Single substitutions in a nanobody against the UPF0235 protein VDG1235_2232

The target is UPF0235 protein VDG1235_2232 from Verrucomicrobiota, possibly just one domain of it: MPSSPTSQHILSVKVLPNASRSEIAGWLEDGSLKIRIQSPPQDGKANKALIAFLAKETGVSKNQISIARGETSRQKLIAFERLSSSQWQRLPRP

The starting nanobody is: DVQLQASGGGSVQAGGSLRLSCVASQNLYGVREVGWYRQVPGSQRERVALIAGPFTEYAGSVEGRFTISRDNAKNSIYLQMNNLKPEDSAVYYCRAEFRTAYWGQGTQVTVSS

Co-folded model of the target and the binder:
């Protein structure tokens, strides 16, 4: 399918801030990816750290990643733009 | 491989309702996303609705009229379509994405004025 706005990759995540290191901690039963973030939760710091972490894990630049829903919640919907199939597959599976 | 079987399409007059069903051949634990897409001949397939984790998202053209839901015990995904319009006429495909995407075979919805 050629790229269209509906071909963006969408990922539900549960963020656990104040971790000793940033890491993927598994999958929840609802399909959300559980991610520990080495950052305080306040003032958007965890959000910036989350985007940086996801960019590193997938190999994309930060400007390809946005928080579509849940900006002020630990439960977030993440959108990736222009993500190749191989980049998408770099995220681990449960 | 995951198999998805879509059903529930049909012909209905404008203003009517239909409920689409999609049964998966295995449970949907760990699924990253489930959704419904639609396609009119000659056009690209468009996303209509999705569930990802606790989130539900809709195309603007169907928001307020369509409701996606799932029943994990029945390995099923549903699309309740209310107040149907002729522009909703399309083949509707269910989709489930684990590591890769799996698609249903489609079910035709035809809305006459």
């Amino acid at each position: 399918m050629p790229s269209s706005p509906t071909s963006q990759h969408i990922l539900s995540v549960k963020v656990l801030p104040n971790a000793s290191r940033s890491e993927i901690a598994g999958w929840l039963e609802d399909g959300s990816l559980k991610i520990r973030i080495q950052s305080p939760p306040q003032d958007g710091k965890a959000n910036k750290a989350l985007i940086a972490f996801l960019a590193k894990e997938t190999g994309v630049s930060k400007n390809q990643i946005s928080i579509a829903r849940g900006e002020t919640s630990r439960q977030k919907l993440i959108a990736f733009e222009r993500l190749s199939s191989s980049q998408w597959q770099r995220l681990p599976r449960p | 491989d995951v198999q998805l079987q879509a059903s529930g399409g049909g012909s209905v007059q404008a203003g009517g309702s239909l409920r689409l069903s999609c049964v998966a051949s295995q449970n949907l634990y760990g699924v990253r996303e489930v959704g419904w897409y639609r396609q009119v001949p000659g056009s690209q397939r468009e996303r209509v609705a999705l569930i990802a984790g606790p989130f539900t998202e809709y195309a603007g053209s169907v928001e307020g009229r369509f409701t996606i839901s799932r029943d994990n015990a029945k390995n099923s995904i549903y699309l309740q379509m209310n107040n149907l319009k002729p522009e909703d006429s399309a083949v509707y495909y269910c989709r489930a994405e684990f590591r890769t995407a799996y698609w249903g075979q489609g079910t035709q919805v035809t809305v006459s004025s």

The nanobody's CDR2 lies against target strands carrying Arg69, Gln75, Lys76 and Leu77. CDR1 and CDR3 reach the target's Trp27, the helical Trp88 and Gln89, and the tail beyond them. Numbering is sequential along each chain, with no antibody scheme. All structures and outcomes here are computed, and none has been checked by experiment. Each mutant is compared with the baseline, meaning the best design so far.

The first mutant changes Thr100 to His in CDR3, where the threonine only grazes the target's Gln89. The prediction is essentially unchanged, so Thr100 stays. Histidine grazes Gln89 too, suggesting a position on the fringe of the interface.

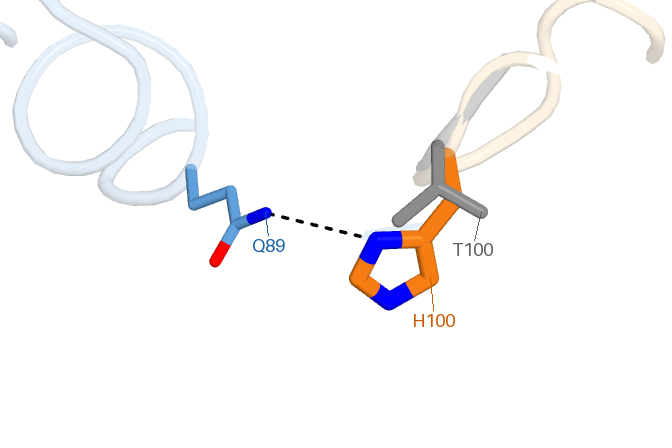
Thr100 to His near Gln89, with the old side chain gray, the new one orange and target residues blue. Each close-up shows one of several predicted models, with close polar atoms joined by dashes; the text goes by what most predictions agree on, which may be fewer bonds.

In CDR2, Ala52 makes light contact with the target's strand residues Ile10, Ser12 and Leu77. With Ala52 to Gly, the modelled interface deteriorates sharply, and no reliable pose emerges. Losing the methyl group may leave a gap over this hydrophobic patch, or loosen the loop.

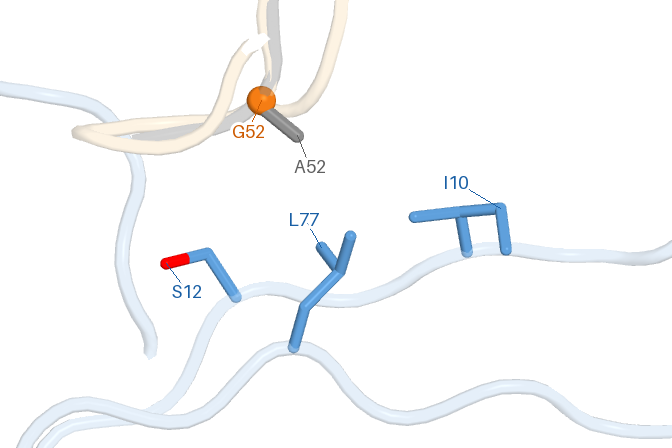
Ala52 to Gly, laid onto the baseline pose, with Ile10, Ser12 and Leu77.

Ala52 to Val replaces the same lightly touching alanine. This mutant comes out ahead in the prediction and becomes the baseline. Valine packs against the target's Ile10, Leu11, Ser12 and Leu77, and its branched, nonpolar side chain probably fills space that alanine leaves open. Elsewhere, the nanobody's Arg47 gains a hydrogen bond to the backbone of target Gln8, while its Arg32 loses one to the backbone of Leu91.

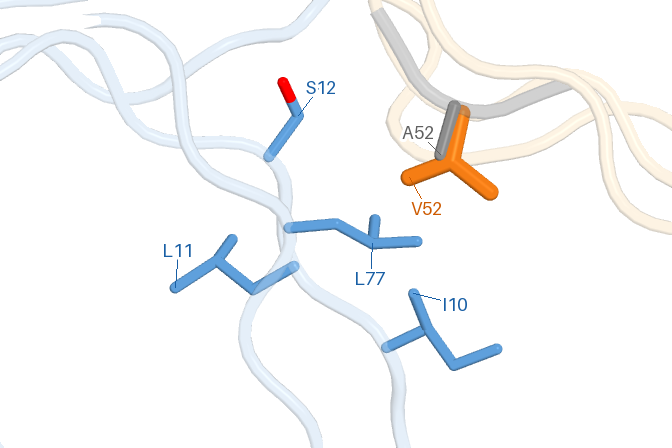
Ala52 to Val with Ile10, Leu11, Ser12 and Leu77.

Next is Glu57 to Leu, also in CDR2. The glutamate rests on the target's Arg69 and Leu77 and forms a salt bridge with the arginine. The modelled interface improves, and Leu57 joins Val52 in the baseline. Leucine keeps the packing on both residues and adds the target's Met1. The nanobody's Arg47 now also meets Met1 and Pro5, and its Leu50 meets Met1, though Val52 comes away from Leu11. Nonpolar packing here seems to be worth more than the salt bridge.

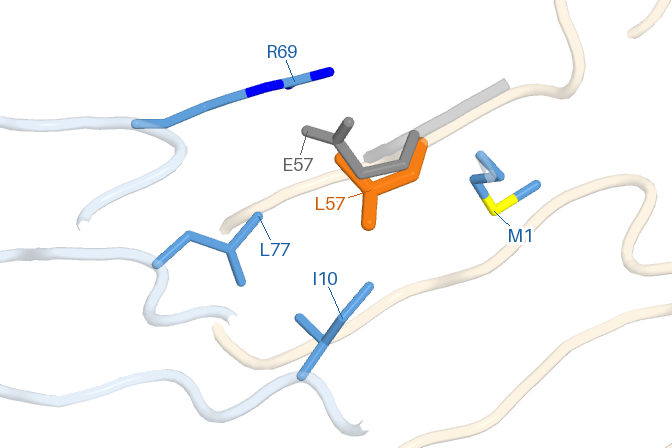
Glu57 to Leu with Met1, Ile10, Arg69 and Leu77.

Gly53 to Tyr puts a large ring at a CDR2 position that just brushes the target's Ser12, Asp30 and Ser32. The predicted effect is strongly negative. Tyr53 packs on Asp30 and its backbone hydrogen-bonds to Ser12, but other contacts disappear: nanobody Leu50 with Met1, Phe55 with Ser12, and the hydrogen bond from Glu97 to Trp88. A side chain here may disturb how the loop sits.

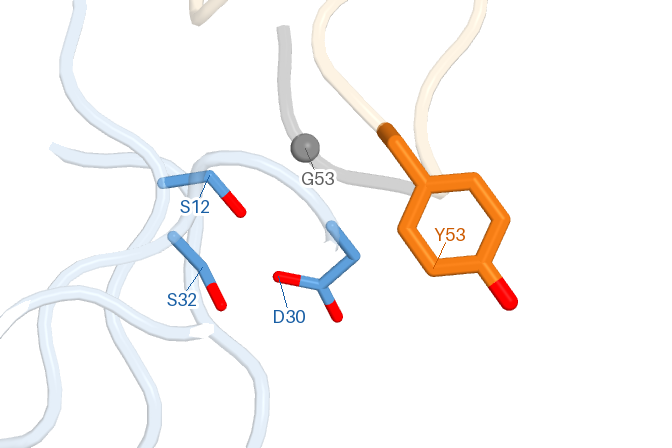
Gly53 to Tyr with Ser12, Asp30 and Ser32.

Its neighbor Pro54 leans on the target's Gln75. Pro54 to Ser comes out behind in the prediction. Serine only skims Ser12, Asp30, Ser32 and Gln75, and the nanobody's Phe55 loses Ser12, although its Arg47 picks up Pro2. Proline probably supplies both a packing surface and stiffness in the turn.

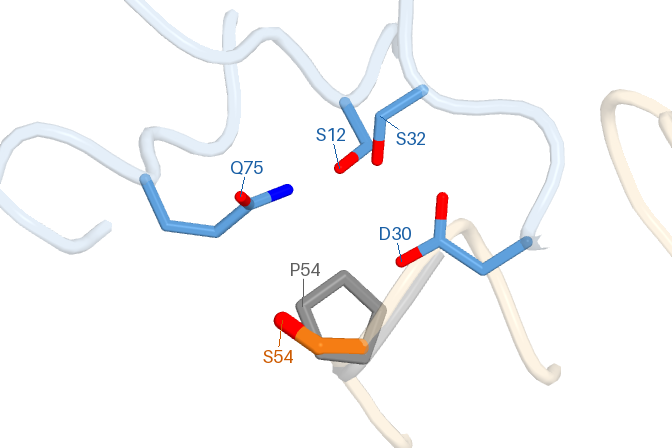
Pro54 to Ser with Ser12, Asp30, Ser32 and Gln75.

Phe55 to Leu replaces a CDR2 ring that nestles among the target's Ser12, Arg69, Gln75, Lys76 and Leu77. The modelled interface deteriorates badly, and the mutant cannot be placed with confidence. Leucine is still hydrophobic, so the site may depend on the ring's size and flat shape.

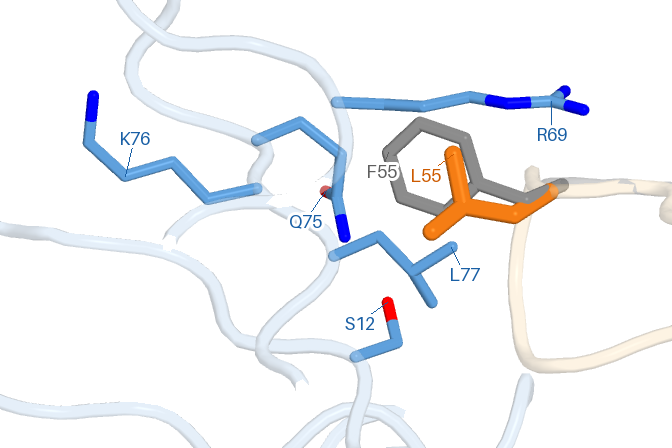
Phe55 to Leu, laid onto the baseline pose, with Ser12, Arg69, Gln75, Lys76 and Leu77.

Gly53 to Pro stiffens the backbone where glycine lies close to the target's Ser12, Asp30 and Ser32. It comes out far behind in the prediction. Pro53 packs on Asp30 and makes a backbone hydrogen bond to Ser12, and the nanobody's Arg99 gains a backbone hydrogen bond to Arg93. These gains do not explain the drop, which may reflect crowding or strain in the loop.

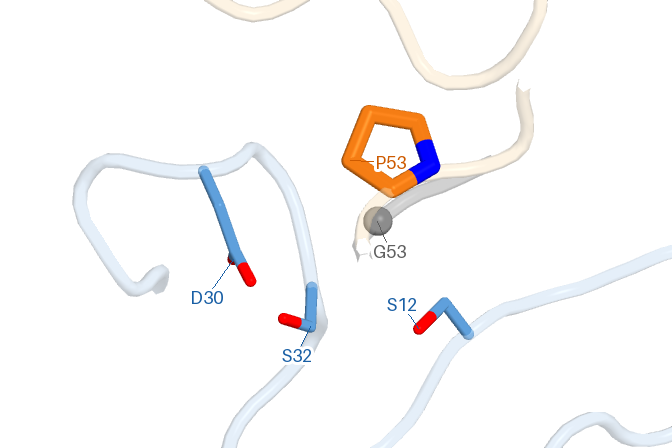
Gly53 to Pro with Ser12, Asp30 and Ser32.

Gly53 to Ser offers the same polar target residues a small hydroxyl side chain. Here the predicted effect is negative, and large. The backbone hydrogen bond to Ser12 appears again, but the nanobody's Gly30 loses its backbone pairing with Glu29, and Phe55 loses Ser12. Since even serine is costly, the position may have almost no room, or need backbone angles that favor glycine.

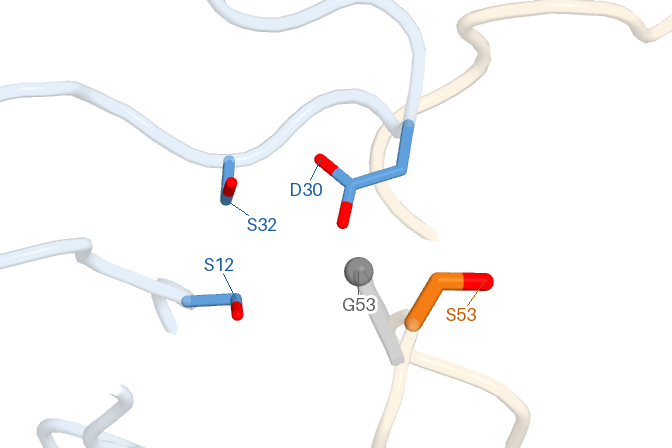
Gly53 to Ser with Ser12, Asp30 and Ser32.

Over in CDR1, Tyr29 packs against the target's loop residue Glu29, and the substitution is Tyr29 to Arg. The prediction comes out about level, so the tyrosine stays. Arginine keeps the packing and adds a salt bridge to Glu29, while the nanobody's Arg47 loses Pro5. A charge pair may add little if water competes for both partners.

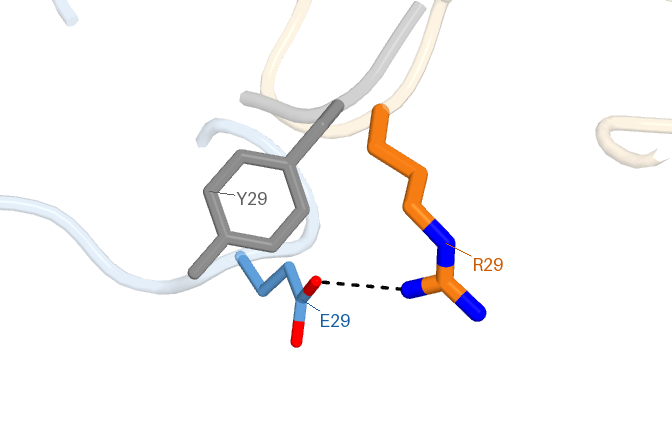
Tyr29 to Arg with the target's Glu29.

Tyr58 to Phe removes the hydroxyl from a CDR2 residue in faint contact with the target's Met1. The predicted effect is neutral, and the baseline stands. Phe58 has no consistent contact with the target, and the nanobody's Arg47 again loses Pro5. Apparently the hydroxyl contributes little.

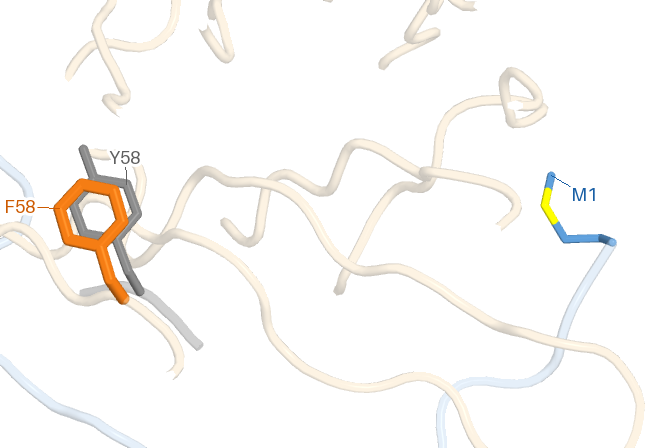
Tyr58 to Phe with Met1.

Arg32 to Lys keeps the positive charge at a CDR1 position that, in the baseline, packs on the target's Trp88 and hydrogen-bonds to the backbone of Pro92. The modelled interface deteriorates severely, with no dependable pose. Charge alone seems insufficient, as lysine lacks arginine's reach and its flat guanidinium group, which can both pack and donate hydrogen bonds.

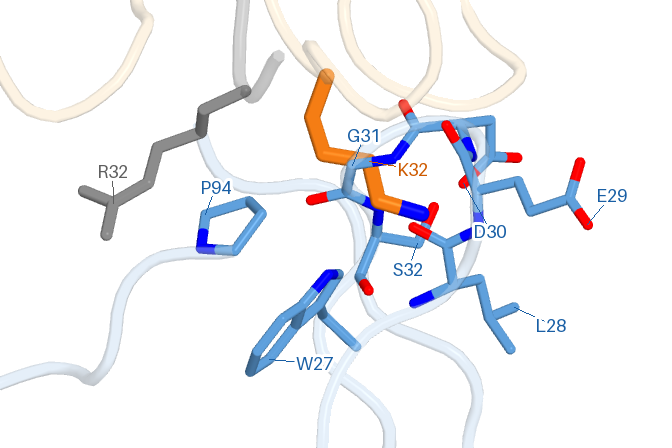
Arg32 to Lys, laid onto the baseline pose, with the target's Trp27 through Ser32 and Pro94.

Tyr29 to Gly removes the whole side chain that rests on the target's Glu29. The modelled interface holds about steady, and the substitution is not carried forward. Glycine hardly reaches Glu29. With tyrosine, arginine and glycine all faring alike, this side chain probably matters little.

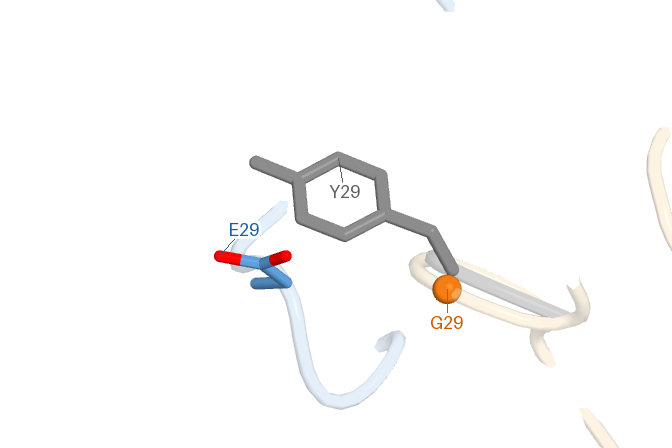
Tyr29 to Gly with the target's Glu29.

Phe55 to Asp puts a negative charge in place of the ring that contacts the target's Ser12, Arg69, Gln75, Lys76 and Leu77. This mutant comes out well behind in the prediction, by a wide margin. Aspartate forms a salt bridge with Arg69 and still packs on Leu77, but gives up the rest. The charge pair apparently cannot replace the ring's broad contact.

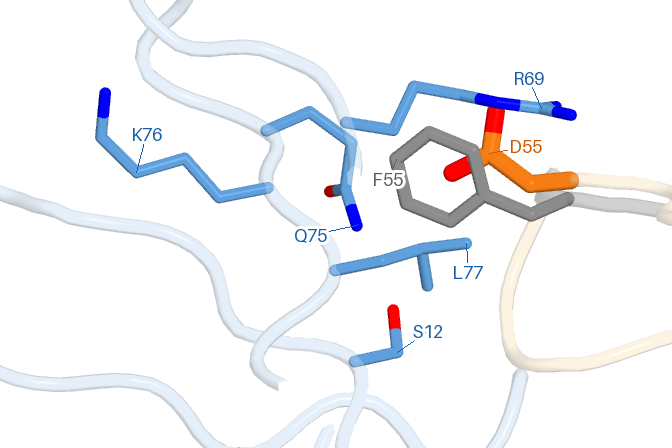
Phe55 to Asp with Ser12, Arg69, Gln75, Lys76 and Leu77.

Gly53 to Lys brings a positive charge to the glycine's spot beside the target's Ser12, Asp30 and Ser32. The predicted effect is heavily negative. Lysine forms no salt bridge with Asp30 and merely brushes Ser12, Ser32 and Gln75. The nanobody's Arg32 gains the target's Gly31, but its Gly30 loses the backbone pairing with Glu29, and its Tyr37 and Arg47 both lose Pro5. Bulky, rigid, small and charged replacements all suffer here, which points to a need for glycine itself.

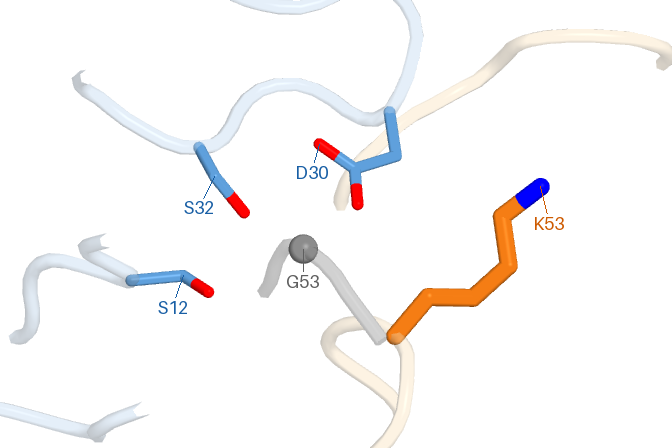
Gly53 to Lys with Ser12, Asp30 and Ser32.

Phe55 to Tyr adds just a hydroxyl to the ring lying among the target's Ser12, Arg69, Gln75, Lys76 and Leu77. The modelled interface deteriorates steeply, and the complex has no trustworthy arrangement. The hydroxyl may clash or be buried without a partner. Taken with leucine and aspartate, this suggests a site closely matched to phenylalanine.

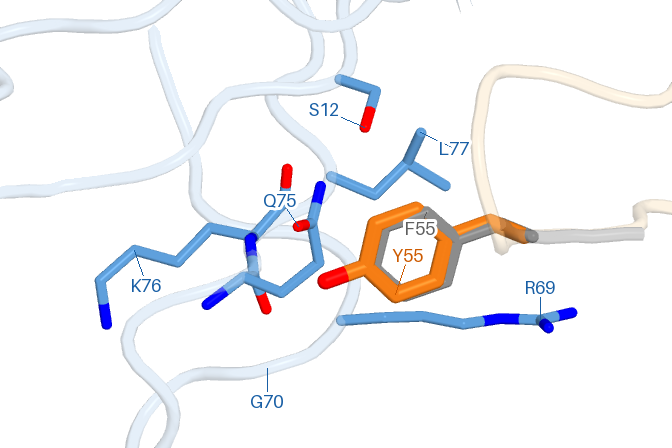
Phe55 to Tyr, laid onto the baseline pose, with Ser12, Arg69, Gly70, Gln75, Lys76 and Leu77.

The best design overall carries Ala52 to Val and Glu57 to Leu. It comes out far ahead of the start in the prediction, with a confidently modelled interface: DVQLQASGGGSVQAGGSLRLSCVASQNLYGVREVGWYRQVPGSQRERVALIVGPFTLYAGSVEGRFTISRDNAKNSIYLQMNNLKPEDSAVYYCRAEFRTAYWGQGTQVTVSS

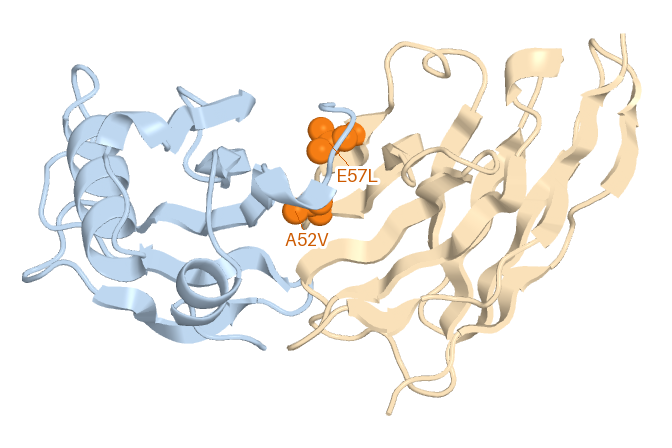
The final complex, target pale blue and nanobody pale orange, with the side chains that differ from the start as orange spheres.

For this target, the predictions favor a snug, largely nonpolar CDR2 over the strands. That means a branched hydrophobe such as valine at nanobody position 52, against the target's Ile10 and Leu77, followed by glycine at 53 and proline at 54. Position 55 does best with phenylalanine among Ser12, Arg69, Gln75, Lys76 and Leu77, and position 57 with leucine against Met1, Arg69 and Leu77. In CDR1, they favor arginine at 32, reaching the target's Trp88 and the backbone of Pro92. Nanobody positions 29, 58 and 100 tolerate the substitutions tried but gain nothing from them. The predictions argue against shrinking 52, adding a side chain at 53, giving up nonpolar packing for a salt bridge to Arg69, and assuming that look-alikes can stand in for Phe55 or Arg32.